Researcher: The target is an archaeal HTH arsR-type domain-containing protein: MNINEKSYSRLFQALADESRMKIILEIREEEKSVTEICSSTGLEQSSVSHHLKCLTNCGFAERRVEGNRRFYSANSSVLDELFSTIDRHIENHRKGIYTCEVLDSE

The starting minibinder is: HESAAERRKRVEKKGLENQGEIHELFKEVAKENGSDDEIDAEVAMEVTMELILDAPEPVSAETVRKHQKDKFSDEQAEKLLDLLYN

Modeller: Every structure and binding outcome here is a computed prediction, not a measurement.

Researcher: Give me a call on the binder mutations Glu42Gln and Glu46Met together: keep, cut or indifferent?

Modeller: Cut; predicted binding worsens sharply, and no reliable pose emerges. Both sit in helix 2, where Glu42 forms salt bridges with target Arg63 and Arg70, and Glu46 hydrogen-bonds to target Ser33 and the backbone of Val34, Thr35 and Arg70. Losing both carboxylates probably undoes this network, though their shares are inseparable.

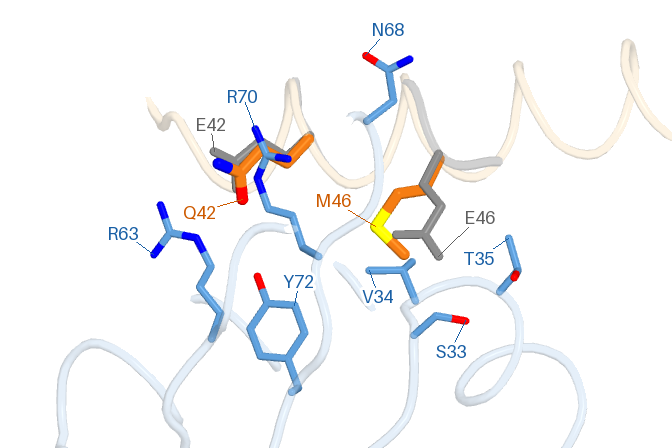
Glu42Gln and Glu46Met overlaid on the parent's pose near target Thr35, Arg63 and Arg70, with old side chains gray, new ones orange and target residues blue. Dashes in these pictures mark polar contacts in a single prediction; the text counts only contacts that most of the models share.

Researcher: Does Ile39Ser tend to improve or spoil predicted binding?

Modeller: It tends to spoil it, leaving the pose uncertain. Ile39, early in helix 2, rests against Leu52, Lys53 and Thr56 on a target helix. Serine is probably too small and polar to cover that patch.

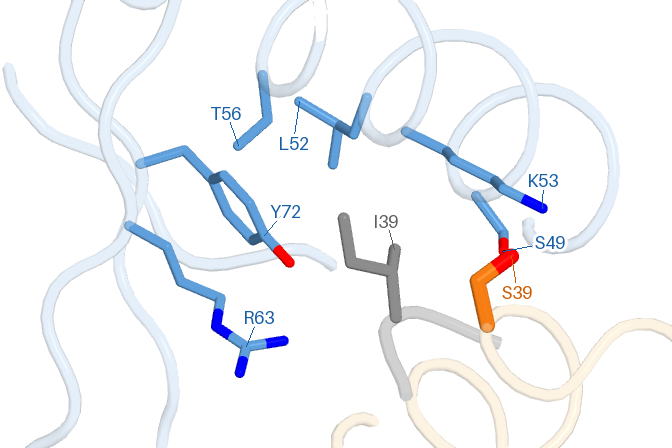
Ile39Ser beside target Leu52, Lys53 and Thr56.

Researcher: Does the Leu16His and Asp37Leu variant gain or lose predicted affinity?

Modeller: It loses a great deal, with no dependable placement. Leu16 in helix 1 only grazes target Gly67 and Asn68, while the loop residue Asp37 lies against target Lys53. Removing an acid beside that lysine may hurt, but so may the histidine.

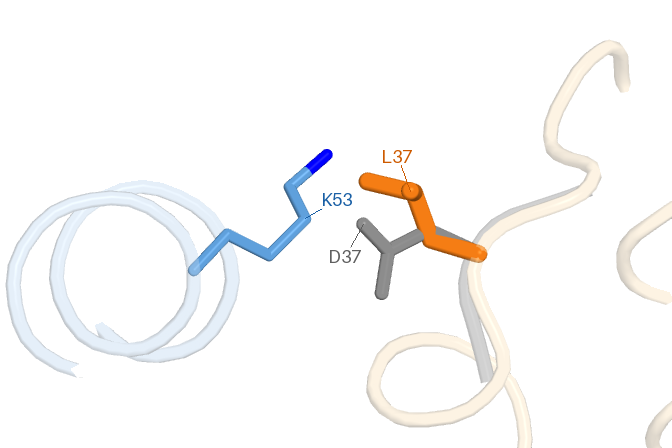
Asp37Leu overlaid on the parent's pose beside target Lys53.

Researcher: With Ile39Ser and Lys71Gln, does the modelled binder hold on as well as the parent?

Modeller: No, far less well, and its position is unresolved. Serine again removes the bulk that meets target Leu52, Lys53 and Thr56. Lys71, in a loop, has no lasting target contact, so the contacts don't explain the steeper drop.

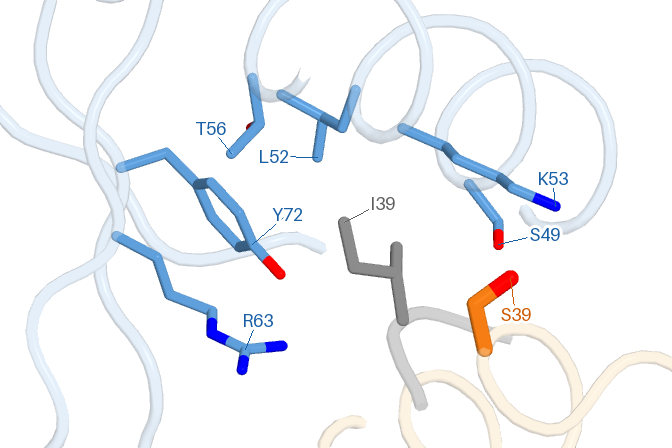
Ile39Ser near target Leu52, Lys53 and Thr56.

Researcher: True or false: with Glu50Thr, predicted binding falls below the parent's.

Modeller: False; it is predicted to bind better, and becomes the parent. This helix 2 position keeps its hydrogen bond to target Thr35, though it stops packing there. Elsewhere, binder Ile39 gains contact with target Arg63, and binder Arg8 no longer sits near the like-charged target Arg69. A short hydroxyl side chain seems sufficient, and the benefit may be indirect.

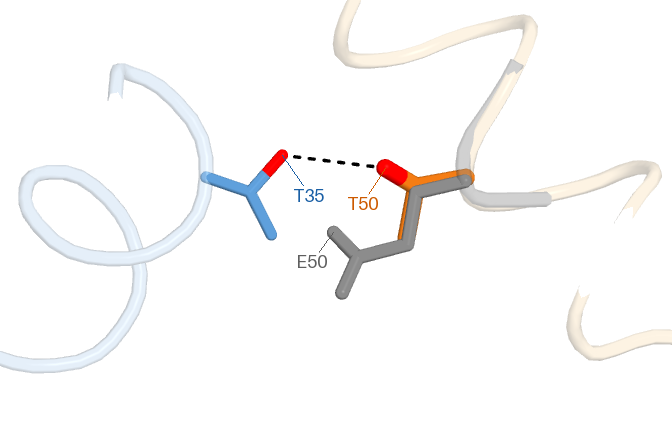
Glu50Thr beside target Thr35.

Researcher: Is my colleague right that Glu42Met with Gln68Asp weakens predicted binding?

Modeller: Yes, greatly, and no convincing complex forms. Methionine cannot replace Glu42's salt bridges to target Arg63 and Arg70. Binder Gln68, in helix 3, hydrogen-bonds to target Gln45, which a shorter aspartate may not reach. Either change could be responsible.

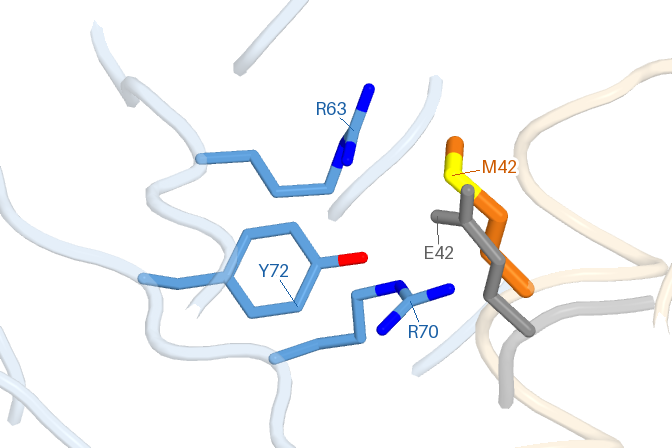
Glu42Met near target Arg63, Arg70 and Tyr72.

Researcher: Your call on Met49Phe with Leu51Phe: keep, cut or indifferent?

Modeller: Keep; predicted binding improves, so both helix 2 mutations enter the parent. Met49 only brushes target Asn68, whereas Phe49 packs against it, plausibly helped by its broad ring. Position 51 has no consistent target contact either way, but could matter through the fold. The gain comes despite binder Thr50 losing its hydrogen bond to target Thr35.

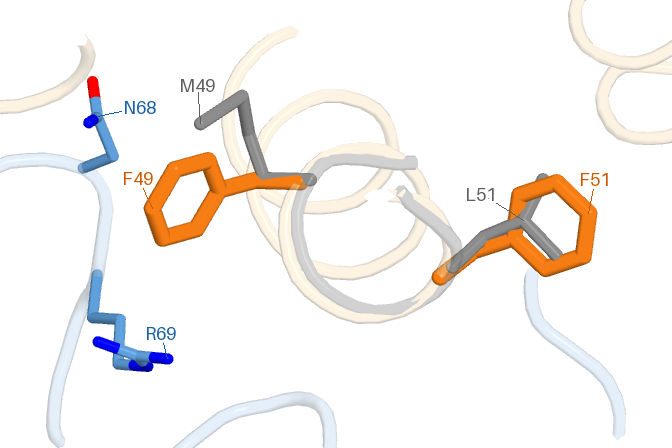
Met49Phe and Leu51Phe, with target Asn68 and Arg69.

Researcher: Is Val47Ala expected to improve or spoil binding?

Modeller: It is expected to spoil it badly. Alanine still touches target Gln45 from helix 2, as valine does, but binder Ile39 loses target Arg63 and binder Glu46 loses target Ser33. Valine's branched bulk may help seat the whole helix.

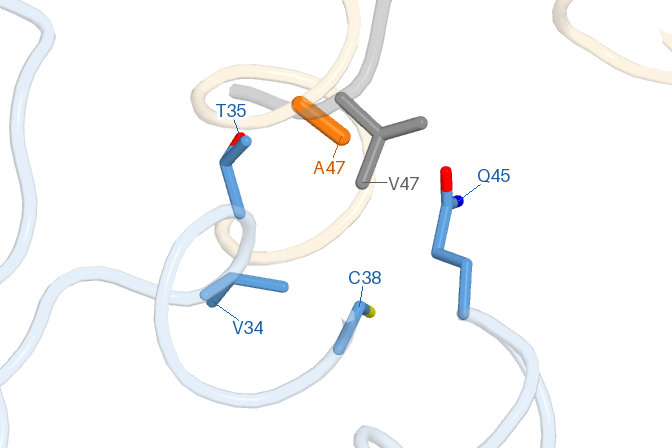
Val47Ala near target Val34, Thr35, Cys38 and Gln45.

Researcher: Does Ala44Leu with Phe49Met gain or lose predicted affinity?

Modeller: It loses affinity. Position 44 in helix 2 only skims target Gln45 with either side chain, and Met49 keeps the contact with target Asn68. However, binder Gly15 loses its backbone hydrogen bond to that asparagine, and the Ile39 contact with target Arg63 and the Glu46 bond to target Ser33 disappear. Either mutation might shift the fit.

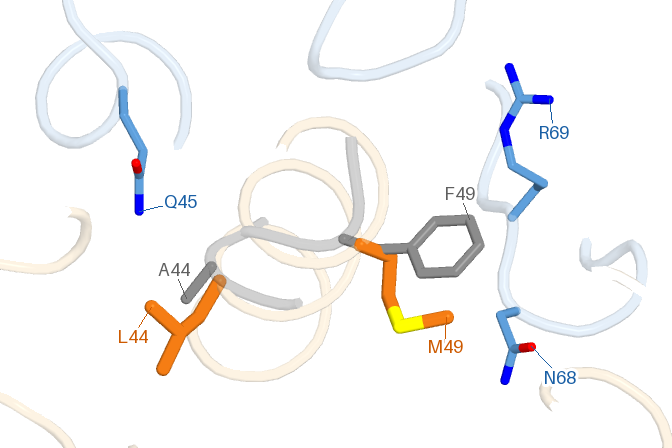
Ala44Leu and Phe49Met, with target Gln45, Asn68 and Arg69.

Researcher: Is the Ile22Met and Glu46Val variant predicted to hold on as well as the parent?

Modeller: No, much less well, without a settled pose. Ile22 in helix 1 hardly meets target Asn68. Valine's side chain cannot make Glu46's hydrogen bonds to target Ser33, Thr35 and the nearby backbone, so it is the likelier cause, though not isolated.

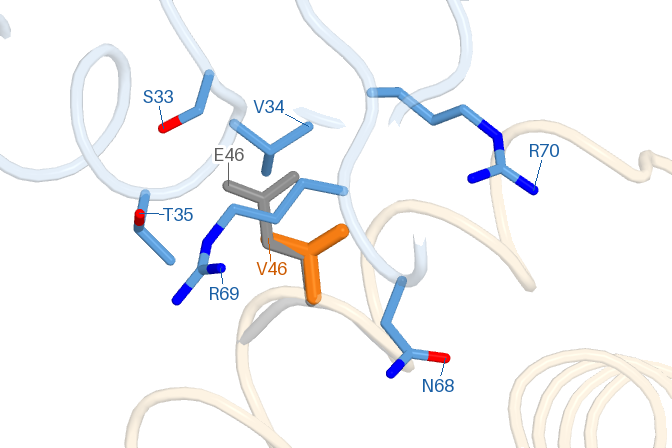
Glu46Val overlaid on the parent's pose near target Ser33, Val34, Thr35 and Arg70.

Researcher: True or false: Val47Gln with Phe49Leu lowers predicted affinity.

Modeller: True, by a wide margin, and the docking becomes unreliable. Glutamine puts a longer, polar group where Val47 meets target Gln45, while leucine removes the ring lying against target Asn68. Both could loosen the packing.

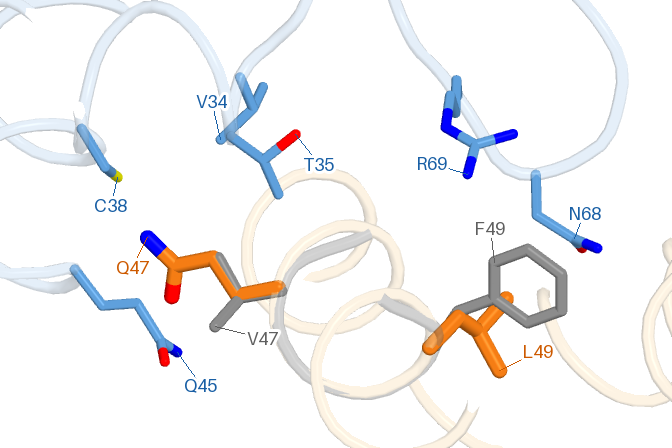
Val47Gln and Phe49Leu overlaid on the parent's pose near target Gln45 and Asn68.

Researcher: My colleague expects Asp37Val with Glu38Lys to bind more poorly. Do the predictions agree?

Modeller: Yes, far more poorly, with no trustworthy pose. Asp37 lies against target Lys53, and Glu38, starting helix 2, lightly touches target Arg63. Removing two acids and adding a lysine probably suits this positively charged surface badly.

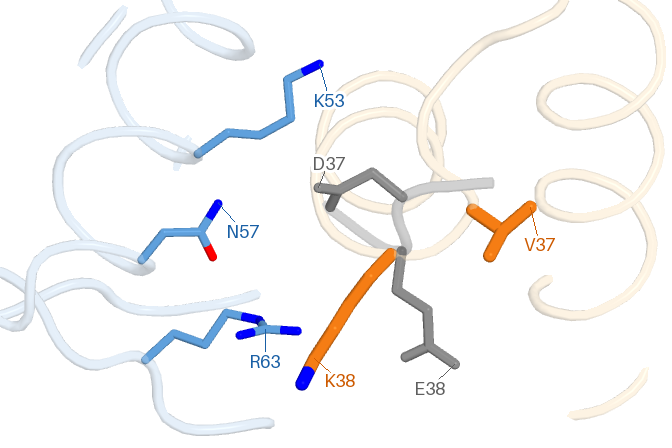
Asp37Val and Glu38Lys overlaid on the parent's pose near target Lys53 and Arg63.

Researcher: Gly15Leu: keep, cut or indifferent?

Modeller: Cut; predicted binding drops steeply, and no clear arrangement emerges. Gly15 in helix 1 hydrogen-bonds through its backbone to target Asn68. That close approach probably leaves no room for leucine.

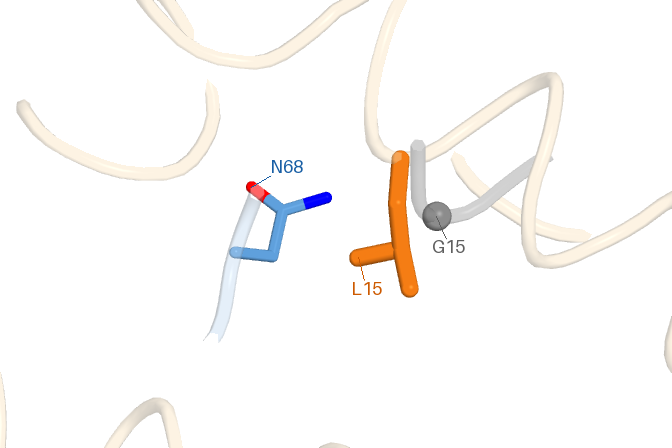
Gly15Leu beside target Asn68.

Researcher: Does Lys31Arg with Glu46Asp tend to improve or spoil predicted binding?

Modeller: It improves it greatly, and this variant becomes the parent. Position 31 in helix 1 makes no sustained target contact before or after. Asp46 gives up target Ser33 and the bond to Val34's backbone, but still packs against Val34 and Arg69 and bonds to Thr35 and the backbone of Thr35 and Arg70. Its own backbone now bonds to Thr35 too, and binder Thr50 regains its bond there. The shorter acid may let the helix sit closer, although Arg31 could contribute.

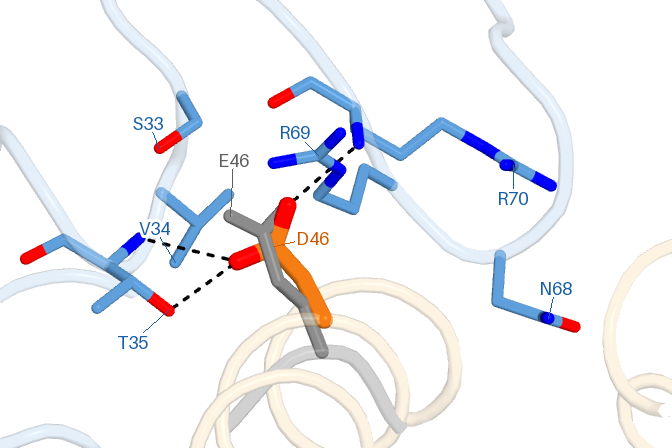
Glu46Asp among target Ser33, Val34, Thr35, Arg69 and Arg70.

Researcher: Does Glu42Trp gain or lose predicted affinity?

Modeller: It loses heavily, and the binder has no assured placement. A bulky, neutral ring replaces the acid that pairs with target Arg63 and Arg70. Together with the glutamine and methionine variants, this single mutation suggests that the charge matters.

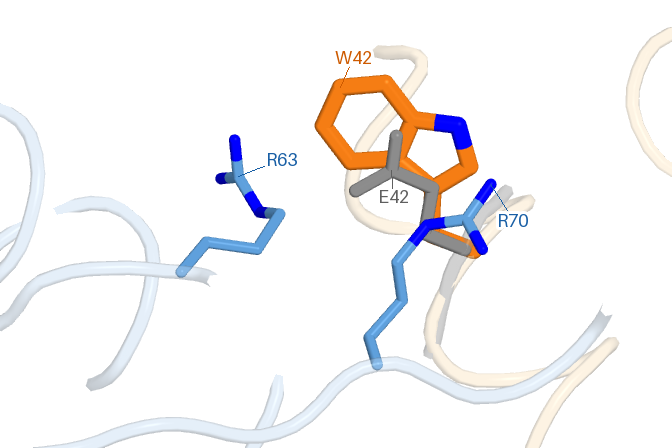
Glu42Trp beside target Arg63 and Arg70.

Researcher: With Asp40Glu and Lys69Pro, does the modelled binder hold on as well as before?

Modeller: No, it holds less well. Asp40 in helix 2 hydrogen-bonds to target Ser49 and forms a salt bridge with Lys53; Glu40 merely grazes Ser49. Binder loop position 69 moves from brushing target Glu44 to packing against Gln45. Binder Asp37 takes up a bridge to target Lys53, and binder Phe49 reaches target Arg69, yet these gains apparently fall short. Glutamate may be too long, or proline may distort the loop.

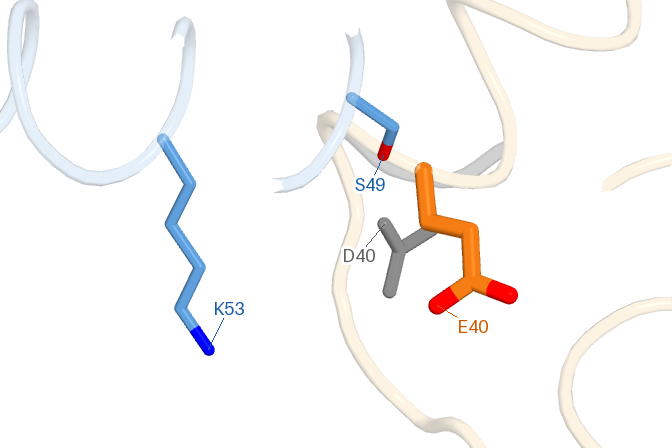
Asp40Glu near target Ser49 and Lys53.

Researcher: True or false: Asp46Phe with Phe49Gln weakens predicted binding.

Modeller: True, severely, and no credible pose remains. Phenylalanine cannot supply Asp46's side-chain hydrogen bonds around target Thr35 and Arg70, and glutamine removes the ring against target Asn68. Either could contribute.

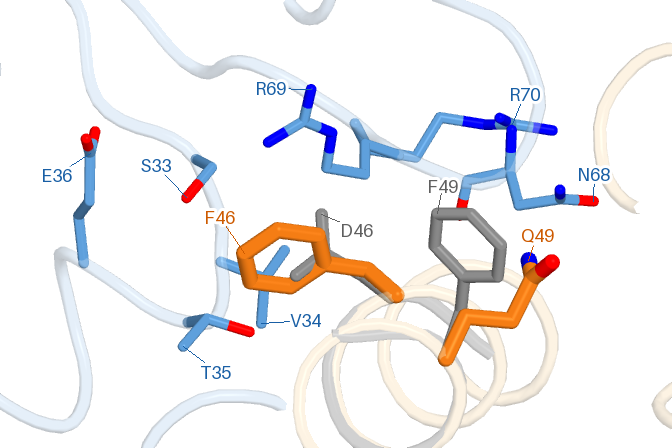
Asp46Phe and Phe49Gln overlaid on the parent's pose near target Thr35, Asn68 and Arg70.

Researcher: Which design is best overall?

Modeller: The one carrying Lys31Arg, Glu46Asp, Met49Phe, Glu50Thr and Leu51Phe. It is predicted to bind far better than the starting design, with a confidently modelled interface.

Its sequence is: HESAAERRKRVEKKGLENQGEIHELFKEVARENGSDDEIDAEVAMDVTFTFILDAPEPVSAETVRKHQKDKFSDEQAEKLLDLLYN

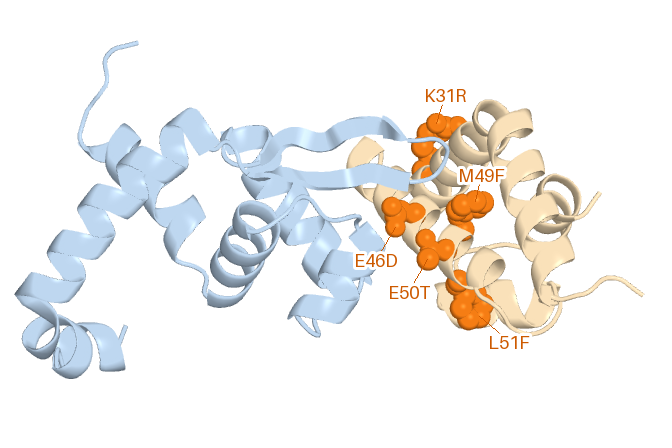
The final complex, with the target pale blue, the binder pale orange and side chains that differ from the start as orange spheres.

Researcher: What does this target want from a binder?

Modeller: The predictions favor an interface carried by helix 2, with precisely placed acids: Glu42 for target Arg63 and Arg70, Asp40 for target Ser49 and Lys53, and Asp46 for target Thr35 and the nearby backbone. Among these, they favor branched hydrophobic residues, with Ile39 against target Leu52, Lys53 and Thr56, and Val47 against target Gln45. Thr50 offers a hydroxyl to target Thr35, while Phe49 and the backbone of Gly15 meet target Asn68.

They argue against shrinking binder positions 39 or 47, putting bulk at 15, or replacing the acid at 42. Variants that remove the acid at 37 or 46 also fare badly, though that evidence, like the support for Asp40, Asp46 and Phe49, comes from paired mutations.